# Mutations in a minibinder designed against a four-helix bundle copper-binding protein

Target, a four-helix bundle copper-binding protein from Pseudomonadota: MLSHQPHMQDRVLTQCILDCLDCRQTCLETVLYCLNTGGKHAESAQLRLLYDCIDICQTSADFMLFGSEMHAQICTSSAAICERCAQGCDEFADDPRMQACAEMCRRCAASCRHMGMKQAA

Starting binder: SYIDALVLLLQEVQDPEENPNGKLYQKEILDVILAFIREQKKKGKSGSKAFSELEKEYEKLKEKYEKEQQ

Modelled complex:
Amino acid sequence: MLSHQPHMQDRVLTQCILDCLDCRQTCLETVLYCLNTGGKHAESAQLRLLYDCIDICQTSADFMLFGSEMHAQICTSSAAICERCAQGCDEFADDPRMQACAEMCRRCAASCRHMGMKQAA
Amino acid sequence: SYIDALVLLLQEVQDPEENPNGKLYQKEILDVILAFIREQKKKGKSGSKAFSELEKEYEKLKEKYEKEQQ
């Protein structure tokens, strides 16, 4: 059986880093959007979801960038937190800005889930 | 390997089609990779072909980034 692992694992790690950085950036912009929009967008529960996602995506990116052996364990948490953030953004069904944030959070959650599964082996 | 993933990251962050936000992250990526390079040299772990490729890709992006800041 030919080994494909070195290139596939390199790509998985690289993609997860970039997805976390993109998700962090999207959530930061979404916080500002929500604060400017006000009302339901600016309720503490919604802002907490975005801040949690920002914090965990930053942490996951740092762990992966620093080569921490614990990065996959952090990514498992990131997947869960990003998924909850996506669900919160989904509540704004007719707001394309919130829908775009939800999609980014789901992409990041998927990448982080994949990274966490690699460590379980 | 981890070093190979960092080489790929340095290349991918420059691809505007696949990573249109890549310029936002270049400083952060460069700073961390420089710290890694310095630590590996300090530990005497800087002799591999992969490490040489990492240094080359690091210098390439660093020079591009610094030109764009002028």

All structures and binding outcomes described here come from computation, not from experiment.

Round 1. A5K replaces a small residue in binder helix 1 that rests against target D10 and L13 and makes a backbone hydrogen bond to T14. Predicted binding is greatly reduced. The lysine still meets D10 and L13, but the bond to T14 disappears, as does the one from binder S1 to target D10. A long side chain probably keeps the helix from seating closely.

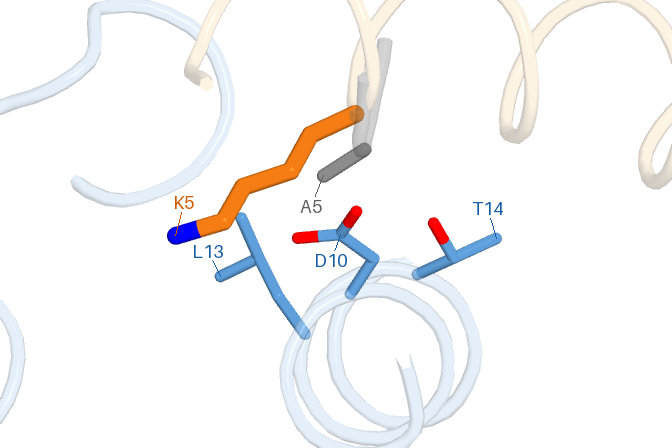
A5K beside target D10, L13 and T14, with the old side chain gray, the new one orange and target residues blue. These views use one predicted model apiece and draw its polar contacts as dashes; the description keeps to bonds found in a majority of the models.

Round 2. I29M alters a residue in binder helix 2 that only grazes target L21 and L65. The calculation disfavors it. Methionine adds a faint contact with target L18, and the contacts offer no clear explanation for the loss.

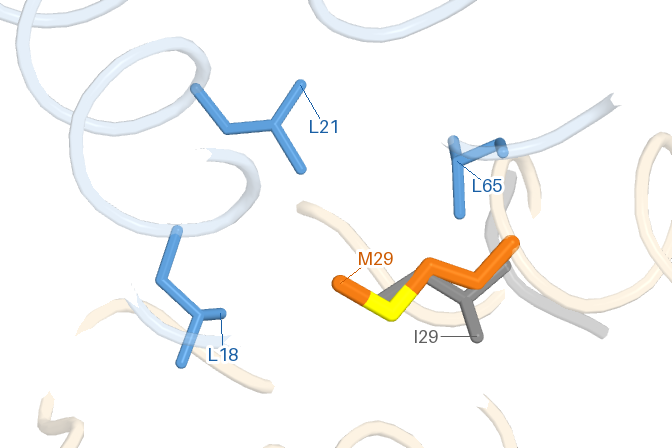
I29M with target L18, L21 and L65.

Round 3. Y2L/D4K/A5H changes the start of helix 1, where binder Y2 hydrogen-bonds to the backbone of target L65 and G67, D4 lies near the like-charged target D10, and A5 contacts target D10, L13 and T14. The modelled interface deteriorates severely, and no reliable binding pose emerges. Lost hydrogen bonding at position 2 or crowding at position 5 could contribute, but the effects cannot be separated.

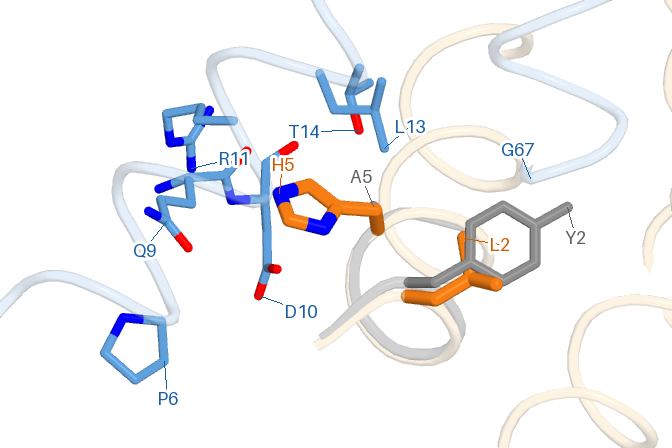
Y2L and A5H, overlaid on the earlier design's pose, near target D10, L13, T14 and G67.

Round 4. L8K puts a positive charge where leucine lies across target D10, R11 and T14. The variant underperforms in silico. Lysine keeps contact with R11 and T14 but leaves D10, and its charge sits near that of R11, so repulsion and poorer packing are both plausible causes.

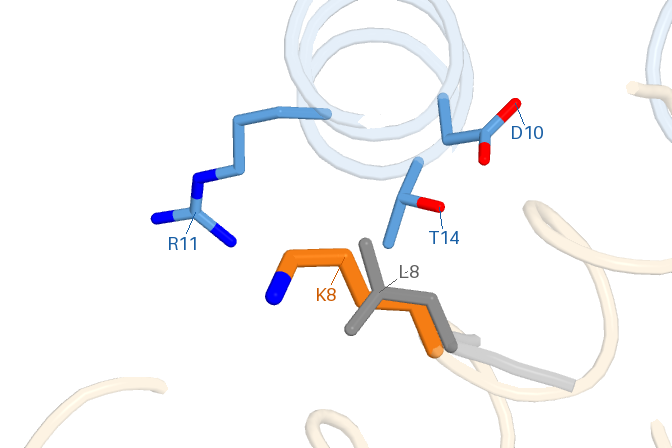
L8K with target D10, R11 and T14.

Round 5. L24R replaces a helix 2 leucine that leans on target Q25. The mutation is strongly disfavored by the calculation. Arginine retains that contact and adds a salt bridge to target E29, so the contacts alone do not account for the result. An exposed ion pair may be worth less here than the leucine's nonpolar surface.

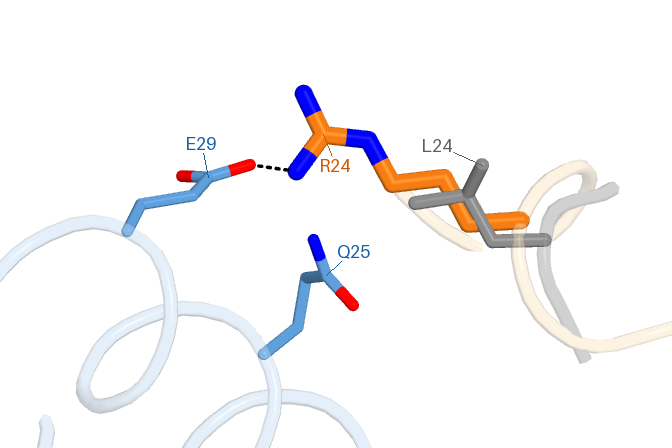
L24R with target Q25 and E29.

Round 6. E12D/Y25F/V32L involves both contacting helices. Binder E12 forms a salt bridge with target R11, Y25 packs against and hydrogen-bonds to target L21 and D22, and V32 touches target L65 and F66. Predicted binding falls sharply. The salt bridge and the contacts at position 32 survive, while phenylalanine loses the tyrosine's hydrogen bonds and binder L8 separates from target T14. No single mutation can be blamed.

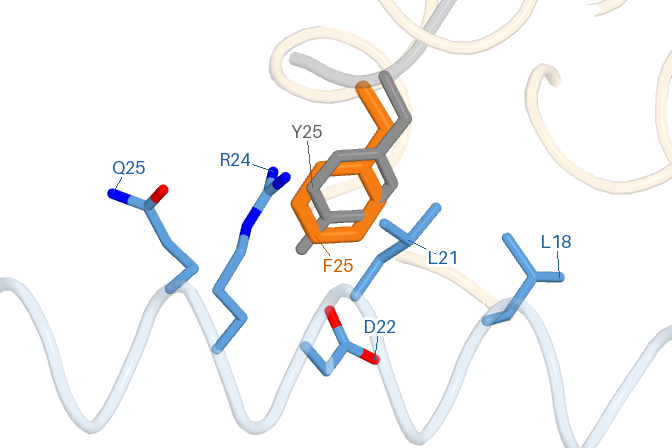
Y25F with target L21, D22 and Q25.

Round 7. Y25D exchanges the ring lying on target L21 and D22 for a short acidic side chain. The variant underperforms by a wide margin in silico, with no dependable pose. Aspartate probably cannot cover L21, and it would bring a negative charge toward D22.

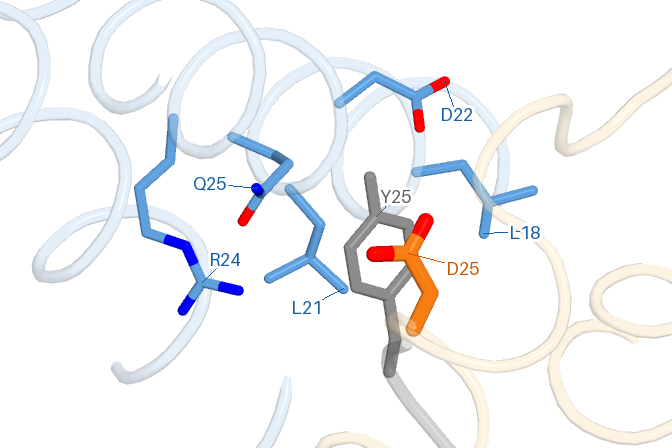
Y25D with target L21, D22 and Q25.

Round 8. D4N/V32S/E39S replaces the aspartate near target D10, the valine on target L65 and F66, and a glutamate with no stable target contact. Predicted binding is improved, and this variant becomes the current lead. Binder N4 brushes target H7 and D10, S32 touches only L65, and S39 has no persistent partner. Binder Y2 gains contact with target L13 and a hydrogen bond to the M64 backbone, and binder N21 bonds to target D22. Relief of repulsion with D10 is a reasonable explanation, although no mutation is tested alone.

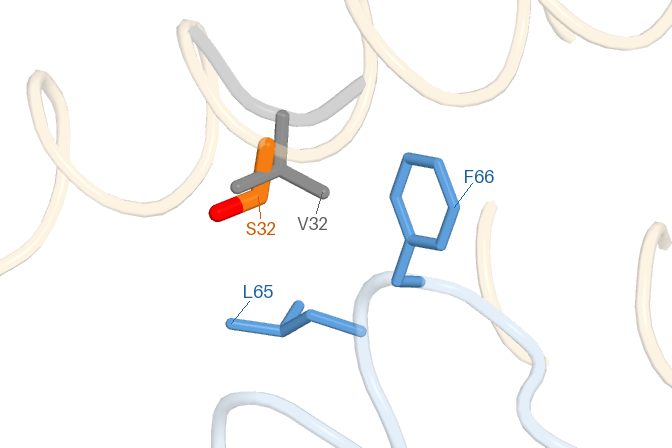
V32S with target L65 and F66.

Round 9. L24T shortens the side chain resting on target Q25. The modelled interface deteriorates relative to the current lead. Threonine scarcely reaches Q25, and hydrogen bonds from binder N21 to target D22 and from binder Y25 to the target L21 backbone are lost. Leucine may help position its neighbors.

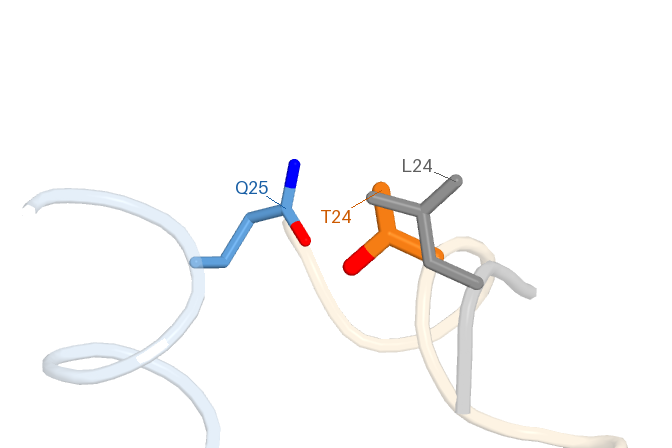
L24T with target Q25.

Round 10. E12A trims a glutamate that, in the current lead, only skims target R11, T14 and L18. The calculation favors the mutation, which is carried forward. Alanine lightly touches L18, and binder L8 picks up contact with target D10. Binder E28 loses a hydrogen bond to target Q58 but also escapes the like charge of D62. Removing a poorly paired charge in favor of a good helix former may let helix 1 settle better.

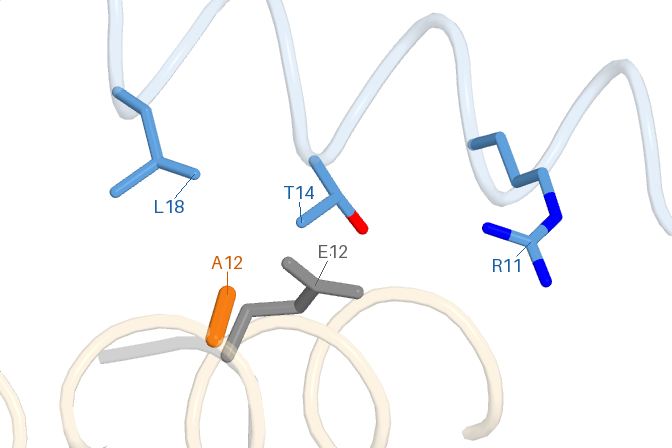
E12A with target R11, T14 and L18.

Round 11. L24F places an aromatic ring where leucine meets target Q25. Predicted binding is reduced. Phenylalanine also contacts Q25, but binder Y25 again loses its bond to the target L21 backbone, and binder E28 returns to the vicinity of target D62. The site seems to depend on leucine's shape as well as its hydrophobicity.

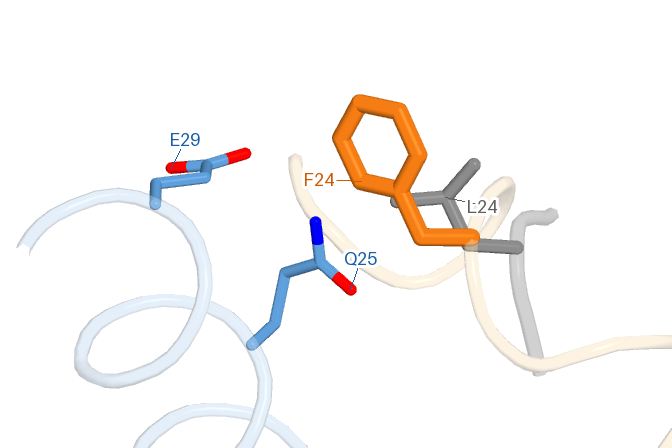
L24F with target Q25 and E29.

Round 12. L8E introduces an acid in place of the leucine spanning target D10, R11 and T14. This variant is disfavored by the calculation. Glutamate forms a salt bridge with R11 and still touches T14, but gives up D10. Since both charges fare worse here, broad nonpolar packing probably matters more than charge pairing.

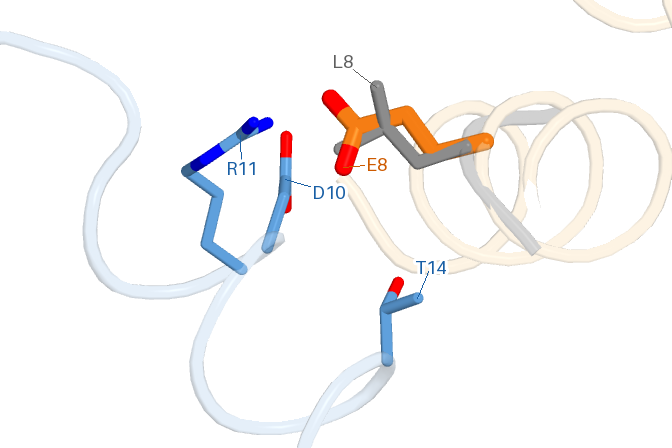
L8E with target D10, R11 and T14.

Round 13. A5I enlarges the alanine set against target D10, L13 and T14. It underperforms the current lead in silico. Isoleucine preserves those contacts, but binder Y2 loses touch with target L13, and binder E28 approaches target Q58 and D62 again. As with lysine, the likely problem is limited room.

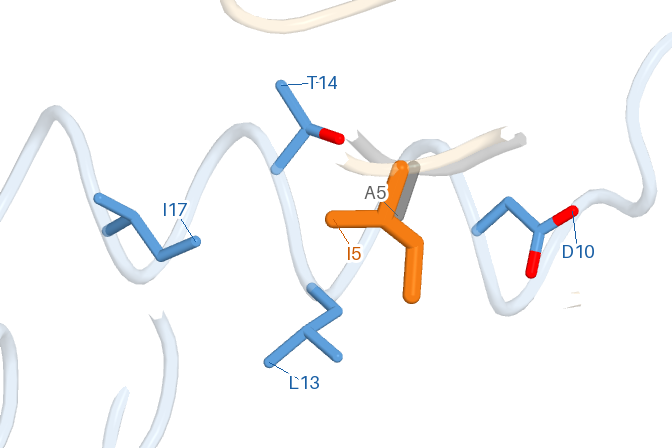
A5I with target D10, L13, T14 and I17.

Round 14. L9V/Y25F/S32A changes the leucine on target T14, I17 and L18, the tyrosine on target L21 and D22, and the serine on target L65. Predicted binding is essentially unchanged, and the current lead stays. Valine no longer reaches L18, and alanine keeps L65. Phenylalanine makes no hydrogen bonds but lies against target L21, D22 and Q25. The ring at position 25 may therefore matter more than its hydroxyl, unless the other mutations compensate.

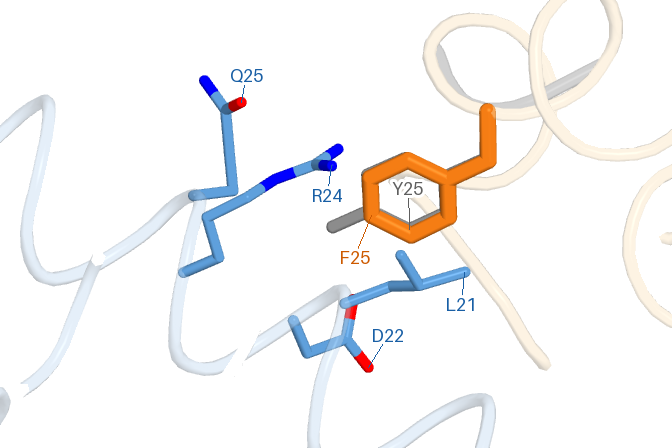
Y25F with target L21, D22, R24 and Q25.

Round 15. N4R/L8A/L9A alters the asparagine touching target D10 and the leucines that together cover target D10, R11, T14, I17 and L18. The modelled interface deteriorates markedly. Arginine gains a salt bridge to D10, but the alanines retain only T14, faintly in the case of binder A9. Binder Y2 also loses its bond to the target L65 backbone. The new ion pair apparently cannot offset so much lost packing.

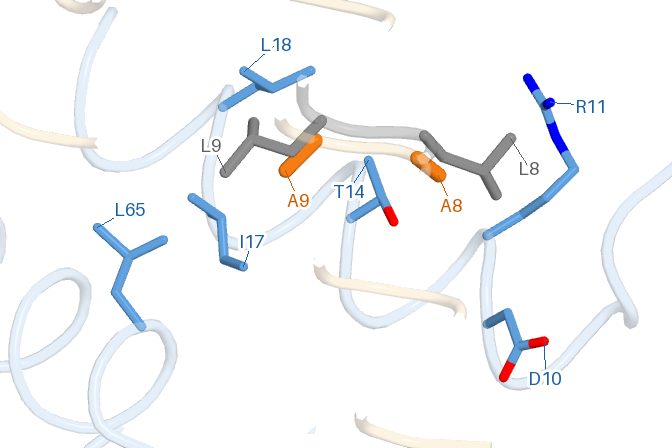
L8A and L9A with target D10, R11, T14, I17 and L18.

Round 16. Y2H replaces a tyrosine that contacts target L13, M64 and G67 and hydrogen-bonds to the backbone of M64, L65 and G67. The variant outperforms the current lead in silico and takes its place. Histidine keeps those hydrogen bonds and now packs against F66 and G67. The smaller polar ring may fit this stretch of exposed backbone more neatly.

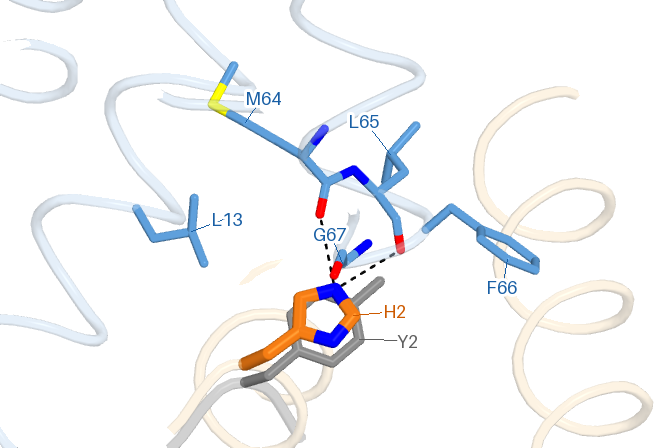
Y2H with target L13, M64, L65, F66 and G67.

Round 17. S39Y enlarges a serine that now touches target F66. Predicted binding stays about the same, and serine is retained. The tyrosine finds no lasting target contact, suggesting that this peripheral position contributes little.

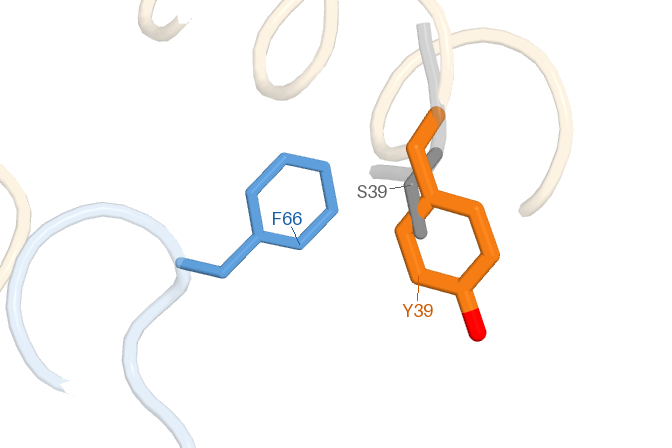
S39Y with target F66.

Round 18. N4H/L8Y/A12H places rings along helix 1, where binder N4 now hydrogen-bonds to target D10, L8 covers target D10, R11 and T14, and A12 grazes target L18. The calculation strongly disfavors the combination. Tyrosine bonds to R11 but leaves D10, binder H4 hardly reaches D10, and H12 has no stable partner. Binder Y25 also loses its bonds to the target backbone, so the added bulk may shift the whole binder.

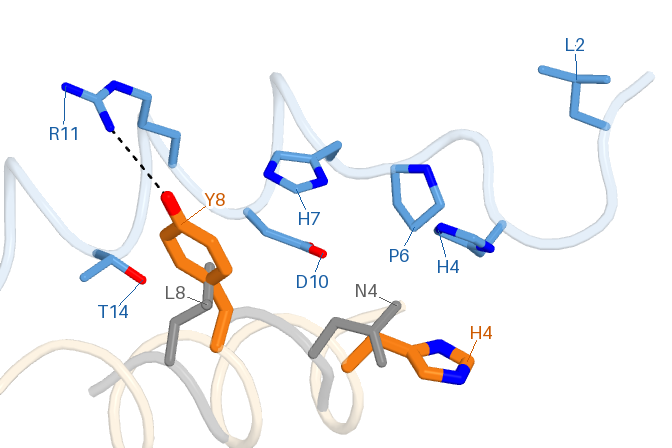
L8Y and N4H with target H7, D10, R11 and T14.

Round 19. L24F/F36L/E53K changes the leucine on target Q25, a phenylalanine on target F66, and a helix 3 glutamate with no steady partner on the target. Predicted binding is reduced. Binder F24 keeps Q25, L36 only brushes target L65 and F66, and K53 remains unengaged. Binder Y25 loses its bonds to the target backbone. L24F was disfavored alone in round 11, so the cost of the other mutations is uncertain.

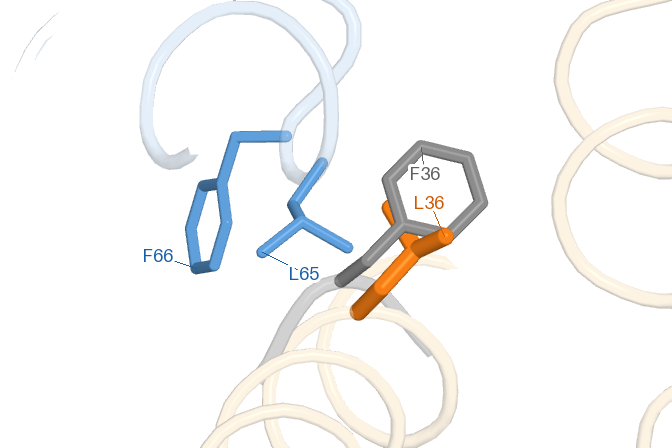
F36L with target L65 and F66.

The best design is that of round 16, which carries Y2H/D4N/E12A/V32S/E39S. Its predicted binding is greatly improved over the start, and its interface is modelled with confidence.

Final binder: SHINALVLLLQAVQDPEENPNGKLYQKEILDSILAFIRSQKKKGKSGSKAFSELEKEYEKLKEKYEKEQQ

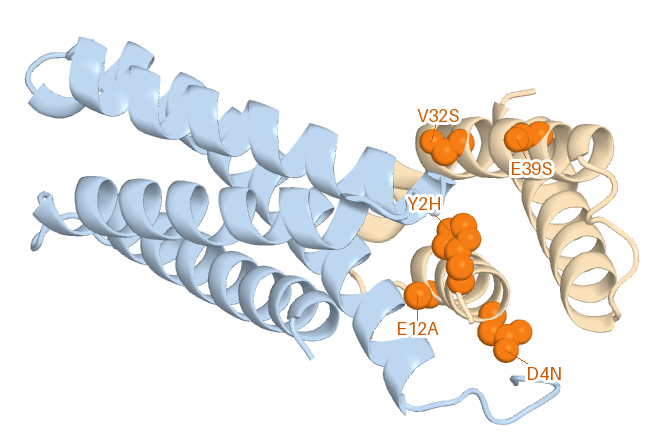
The final complex, with the target pale blue, the binder pale orange and side chains that differ from the start as orange spheres.

On binder helix 1, the predictions favor histidine at position 2, bonding to the backbone of target M64, L65 and G67, and a small alanine at position 5 against target D10, L13 and T14. They favor leucine at position 8 across target D10, R11 and T14, and an aliphatic residue at position 9 on target T14 and I17. Alanine is preferred to glutamate at position 12. Neutral asparagine at position 4 appears to suit target D10, although it is introduced only alongside other mutations.

On helix 2, the predictions favor leucine at position 24 against target Q25, an aromatic ring at 25 over target L21 and D22, and isoleucine over methionine at 29. Serine or alanine at 32 is compatible with target L65, and binder F36 supplies packing against target F66, while position 39 appears tolerant.

The calculations argue against bulk at position 5, charge at 8, replacing the leucine at 24 and putting an acid at 25. They also discourage exchanging close packing for salt bridges: new ion pairs with target D10, R11 and E29 all occur in variants with weaker predicted binding.